The target is the heat shock protein Hsp20 from Bacteria candidate phyla.

Target sequence: MKNDSFDNDNIDSFIDDFIGFSKVLSFRRTHLIPPADIYEVKERFIIVVEIPGMEKKDISLTVSDDILILKGEKKRKTFLENDICYYHMEIEYGPFERRFKIPSNSDIDNMEVEYKNGFLRIELPLVYKKIKKIKIE

Starting nanobody, numbered sequentially along the chain: EVQLVESGGGLVQTGDSLRLSCAASGSDYIFLNMAWFRQAPGKQRELVARVTATDKLDYADFAKVRFTISRDTAKQTVYLQMSSLRPEDTAVYYCAVPLSGQAYWGQGTQVTVSS

Predicted starting complex, target first:
Amino acid sequence: MKNDSFDNDNIDSFIDDFIGFSKVLSFRRTHLIPPADIYEVKERFIIVVEIPGMEKKDISLTVSDDILILKGEKKRKTFLENDICYYHMEIEYGPFERRFKIPSNSDIDNMEVEYKNGFLRIELPLVYKKIKKIKIE
Amino acid sequence: EVQLVESGGGLVQTGDSLRLSCAASGSDYIFLNMAWFRQAPGKQRELVARVTATDKLDYADFAKVRFTISRDTAKQTVYLQMSSLRPEDTAVYYCAVPLSGQAYWGQGTQVTVSS
């Protein structure tokens, strides 16, 4: 893991939340930070990442131990050849990497991943071991 | 709506090699867990090989030495490289993906190995 775990991305996110105007400064970041919601419902662990404008083939997901690593690059269209006069530029592009800690009881072999309408939905079934009735009875 | 299309089967001779392909399409899902099964005439369908989301490879005993599974996630395609084919490998080969607690199967591709 890189020293980026020293929370450079998290610091930028806190600044953006605290000072909305600092979003102009965050346009100079070296990588995109796609927003995500993480929740559990009906014995499933769910991560939803908002990252519009991707193709499925450009999204990389790997799982190492209890860390799910999401990588990719959101590329600006480069094949429009004319001189471009930008009047406003707010869409964020660039490489991204998100790391999510997942529960140790996740059934990784049955992970389901869907990319639809700009949302990446990652769903992991959770295995709840009943306390073994070690039949002292 | 998941659609799995196997290809690469055919009639070959003992000792030949074949590479099977299975492409997943028609779905917003990104499949990371993919498997090959086979079914010989009069026998039960059996696992050949699978690849998991953590890139773990599992092989049936008969396949461990002679077959190799691989996956290209960008193409949503799983491959089975079969080497040193034997007549007992004659079967319909199916790819499978898990989705929502169910296994989805392709139509299968026939592999016939002659003596």

All structures here are predicted, and every verdict on binding is computed from them rather than measured.

The first mutant changes the binder's Leu99 to Val in CDR3, and computed binding drops sharply. Leucine rests against the target's Glu112, whereas with valine the model finds no reliable placement for the nanobody. The shorter, β-branched side chain may suit this loop poorly. The starting design remains the incumbent.

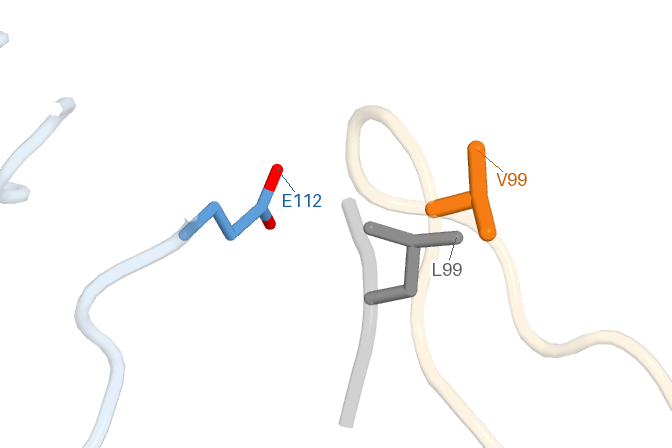
Leu99 to Val beside the target's Glu112, with the old side chain gray, the new one orange and target residues blue. Here and below, any dashes link polar atoms that lie close in one sampled model; the text counts only contacts that most of the models share.

Next door, Ser100 to Arg leaves predicted binding about level. The backbone hydrogen bond to the target's Glu112 survives, and arginine adds salt bridges to Glu112 and Glu123. It also comes near the target's Arg44, whose like charge may cancel the benefit. The swap is not kept.

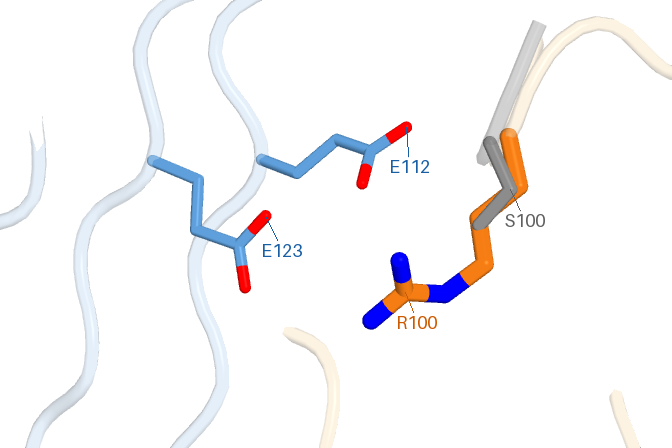
Ser100 to Arg, with the target's Glu112 and Glu123.

Leu99 to Asn is computed to be roughly neutral. Asparagine only grazes the target's Glu112. Elsewhere, the binder's Gly26, Leu32 and Arg50 pick up contacts with the target's Lys56, Val113 and Asn110, respectively, while the binder's Tyr29 and Ala74 lose packing. The trade appears even, and the incumbent stands.

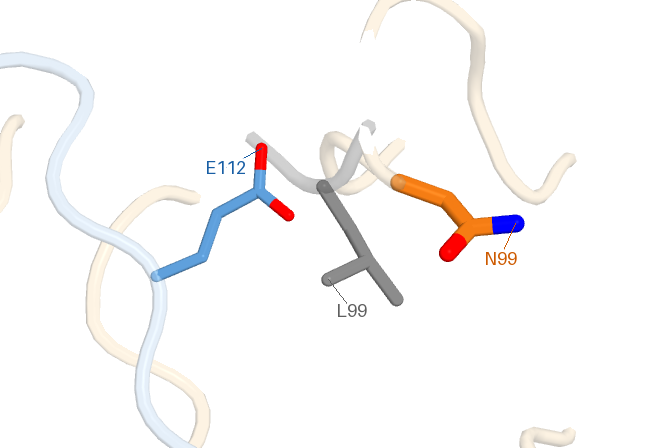
Leu99 to Asn, with the target's Glu112.

In CDR1, Asp28 to Trp is predicted to weaken binding greatly. Aspartate lies against the target's Glu114 and Lys116, forms a salt bridge with the lysine and shares a backbone hydrogen bond with the target's Tyr115. The mutant yields no trustworthy complex, perhaps because an indole ring is too large for this spot on the strand. Aspartate stays.

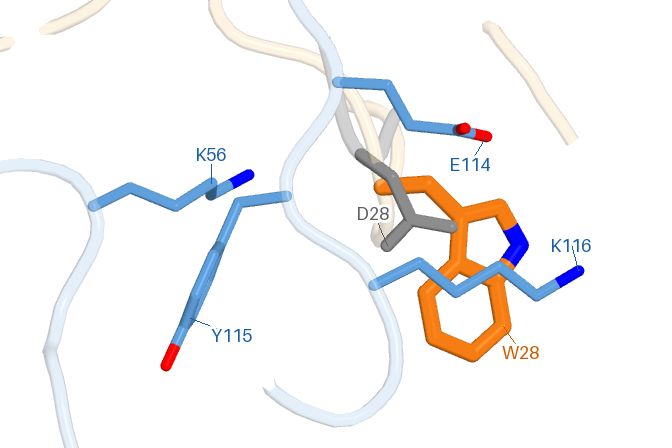
Asp28 to Trp, with the target's Lys56, Glu114, Tyr115 and Lys116.

With Thr54 to Gly in CDR2, computed binding goes up. Threonine packs against the target's Val63 and Ile108, which glycine hardly reaches. The binder's Asn33 gains a hydrogen bond to the backbone of Ile108, although its Asp28 loses the salt bridge and its Thr52 stops packing on the target's Asp109. Removing the side chain may let the loop settle more comfortably. This mutant becomes the incumbent.

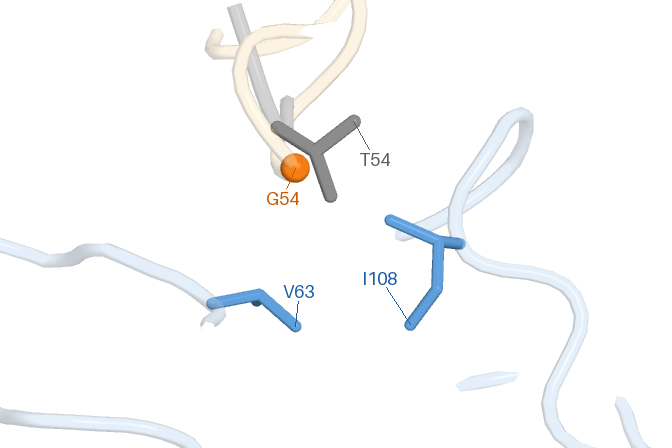
Thr54 to Gly, with the target's Val63 and Ile108.

On that background, Leu99 to Arg is computed to be unfavorable. Leucine now only brushes the target's Glu112, and arginine does no more, forming no salt bridge despite its opposite charge. The binder's Asp28 recovers its salt bridge and its Thr52 engages the target's Asp109, but its Asn33 loses the Ile108 hydrogen bond and its packing on Asp109. These mixed shifts do not clearly explain the decline, and leucine is retained.

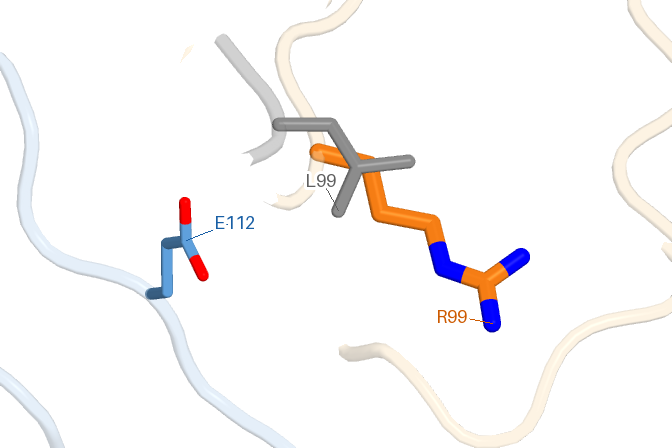
Leu99 to Arg, with the target's Glu112.

Asp28 to Ser is predicted to strengthen binding. In the incumbent, aspartate sits near the like-charged Glu114 of the target with no salt bridge to compensate. Serine donates a hydrogen bond to that glutamate while preserving the packing and the backbone bond to the target's Tyr115, so replacing repulsion with attraction is the likely benefit. The binder's Thr52 and Ser100 also gain hydrogen bonds to the target's Asp109 and Glu112, while its Asn33 loses some contact. Ser28 joins Gly54 in the incumbent.

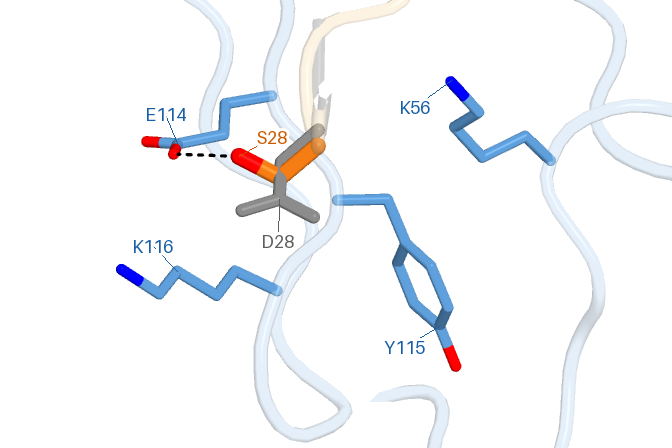
Asp28 to Ser, with the target's Lys56, Glu114, Tyr115 and Lys116.

Computed binding falls steeply for Leu99 to Tyr. Leucine's touch on the target's Glu112 is light, yet with tyrosine no convincing pose emerges. Among the replacements, only asparagine, which resembles leucine in length and branching, holds level, suggesting that shape matters more here than hydrophobicity. The swap is discarded.

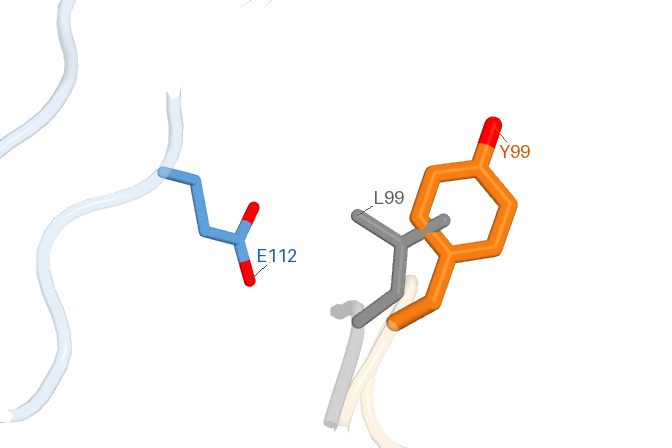
Leu99 to Tyr, laid onto the earlier design's pose, with the target's Glu112.

Further along CDR3, Ala103 to Asp is computed to be strongly unfavorable. Alanine has no consistent contact with the target, so no lost interaction explains why the mutant cannot be placed reliably. The new charge might disturb the loop itself. The incumbent is unchanged.

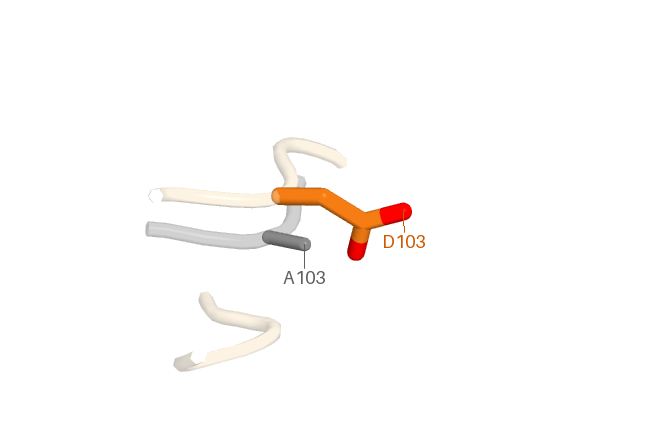
Ala103 to Asp, with no target residue near enough to draw.

Changing the binder's Lys56 to Arg in CDR2 is predicted to weaken binding severely. Lysine forms a salt bridge with the target's Asp109. Arginine keeps the charge, but the modelled complex becomes uncertain, possibly because its broad guanidinium group does not fit where the compact amine does. Lysine is kept.

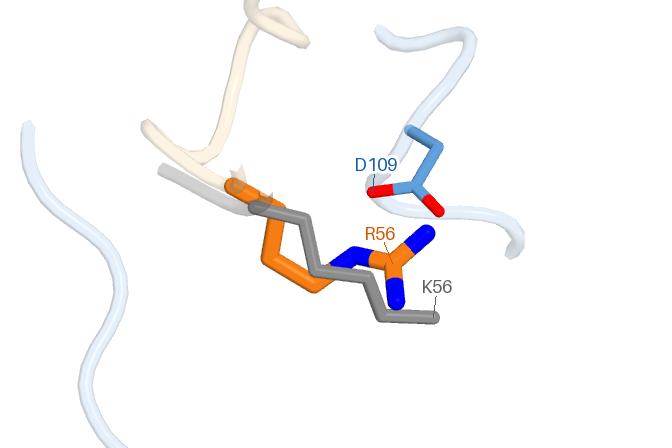
The binder's Lys56 to Arg, laid onto the earlier design's pose, with the target's Asp109.

For Pro98 to Arg in CDR3, computed binding goes far down. Proline makes no lasting contact with the target, and the mutant has no dependable pose to inspect. The ring may help by restraining the loop that presents the binder's Leu99 and Ser100. Proline remains.

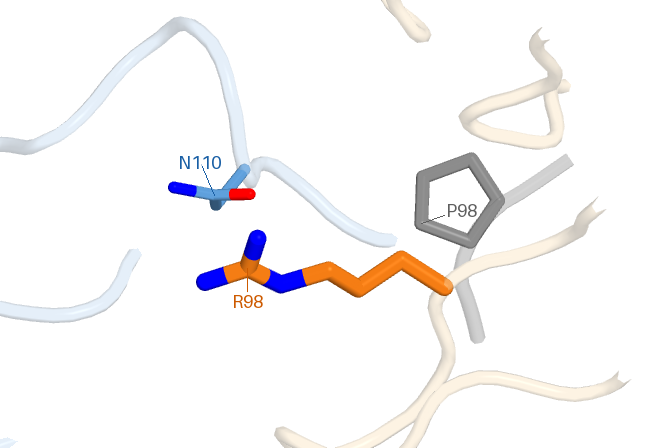
Pro98 to Arg, with the target's Asn110.

Back in CDR1, Ser27 to Glu carries a large predicted penalty in binding. Serine hydrogen-bonds through its backbone to the target's Lys56. Glutamate could in principle do the same, but no credible binding mode is found. Its added length, or a negative charge near the target's Glu114, may be responsible. The swap is dropped.

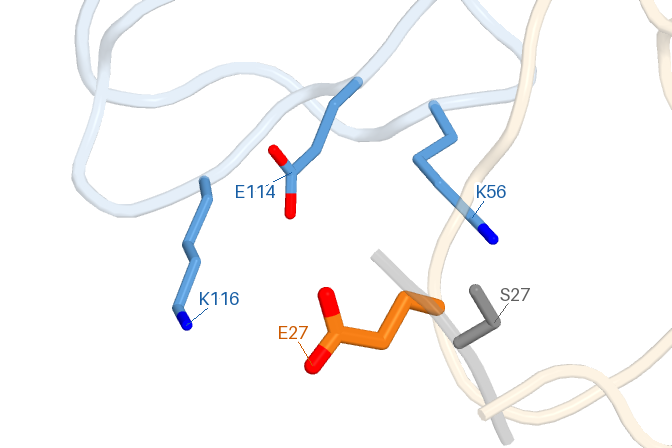
Ser27 to Glu, laid onto the earlier design's pose, with the target's Lys56, Glu114 and Lys116.

Tyr29 to Asn lowers computed binding. Asparagine preserves the backbone hydrogen bond to the target's Lys56 and adds a bond to the backbone of the target's Val113. However, tyrosine's packing on the target's Glu114 disappears, as does a hydrogen bond from the binder's Ser100 to the target's Glu112. The ring's broad surface seems worth more than the new polar contact, and the incumbent holds.

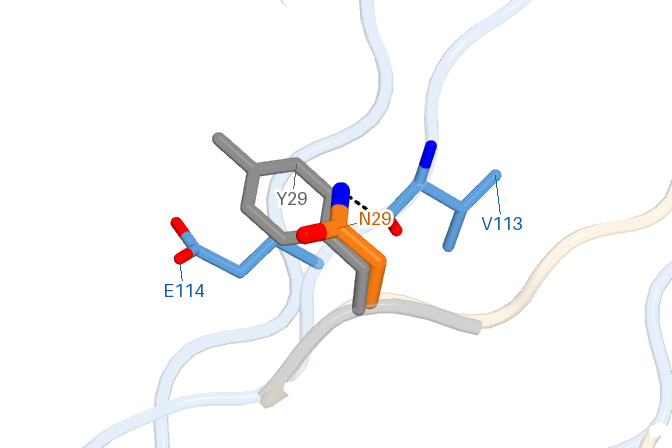
Tyr29 to Asn, with the target's Val113 and Glu114.

Ser28 to Gly is computed to be highly unfavorable. The backbone bond to the target's Tyr115 persists, but the hydrogen bond to Glu114 and the packing on Glu114 and Lys116 are gone. The binder's Ser27, Ala74 and Ser100 lose contacts too. Taken with tryptophan and aspartate, this suggests that the position needs a side chain, preferably a small, neutral hydrogen-bond donor. Serine stays.

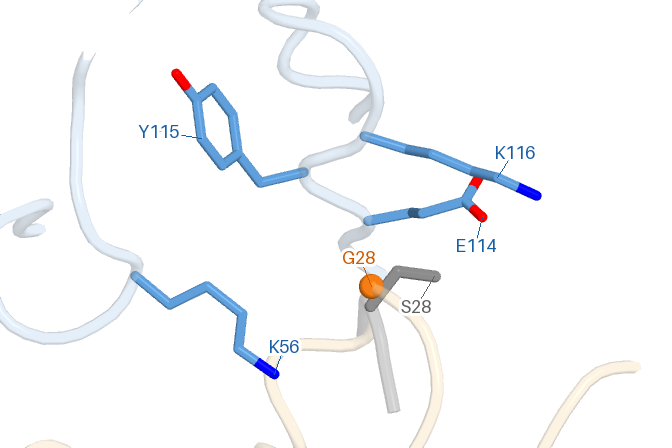
Ser28 to Gly, with the target's Lys56, Glu114, Tyr115 and Lys116.

Phe31 to Ile, also in CDR1, is predicted to strengthen binding. Neither side chain touches the target consistently, so the effect is probably indirect, perhaps through repacking of the loops. The binder's Leu32 now packs on the target's Val113, its Ala53 forms a backbone hydrogen bond with the target's Asp109, and its Lys56 packs on that aspartate. Its Asn33 gives up a bond to the Asp109 backbone. The mutant becomes the incumbent.

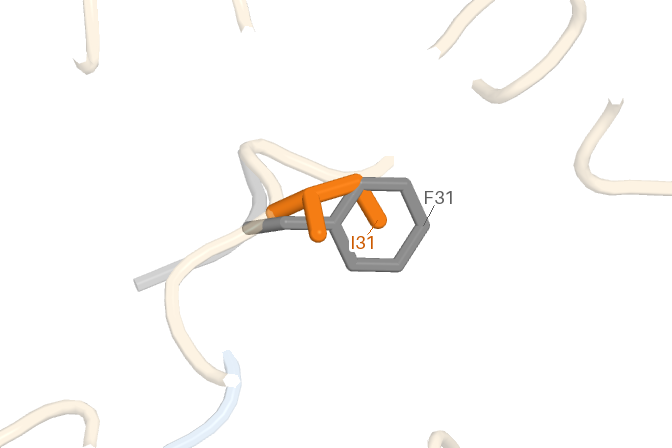
Phe31 to Ile, with no target residue near enough to draw.

The best design overall combines Asp28 to Ser, Phe31 to Ile and Thr54 to Gly. Its interface is modelled with confidence, and its predicted binding is far stronger than that of the start.

Final sequence: EVQLVESGGGLVQTGDSLRLSCAASGSSYIILNMAWFRQAPGKQRELVARVTAGDKLDYADFAKVRFTISRDTAKQTVYLQMSSLRPEDTAVYYCAVPLSGQAYWGQGTQVTVSS

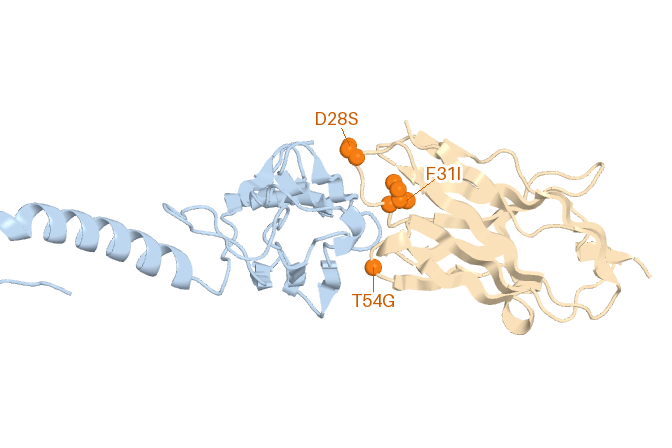
The whole final complex, with the target pale blue, the binder pale orange and the side chains that differ from the start as orange spheres.

Against this target, the predictions favor a CDR1 that lies along the strand from Glu112 to Lys116, with binder residues 28 and 30 making backbone hydrogen bonds to Tyr115 and Val113. In the binder, they favor serine at 28 to bond with the target's Glu114, the ring of Tyr29 to pack beside it, and hydrophobic Ile30 and Leu32 against the target's Val113. The backbones of the binder's Ser27 and Tyr29 hold the target's Lys56, and framework Ala74 rests on the target's Lys57.

Around the target's Asp109 and Met111, the favored binder residues are Asn33, Thr52 and Ala53 for hydrogen bonds, with lysine at 56 and glycine at 54. The target's Glu112 is met by the binder's Leu99 and Ser100, while Ile31, Pro98 and Ala103 appear to matter indirectly. The predictions argue against acids at binder positions 27, 28 and 103, tryptophan or glycine at 28, and valine, arginine or tyrosine at 99. Although the target's surface offers several acidic side chains, none of the arginine swaps, at 56, 98, 99 or 100, improves computed binding.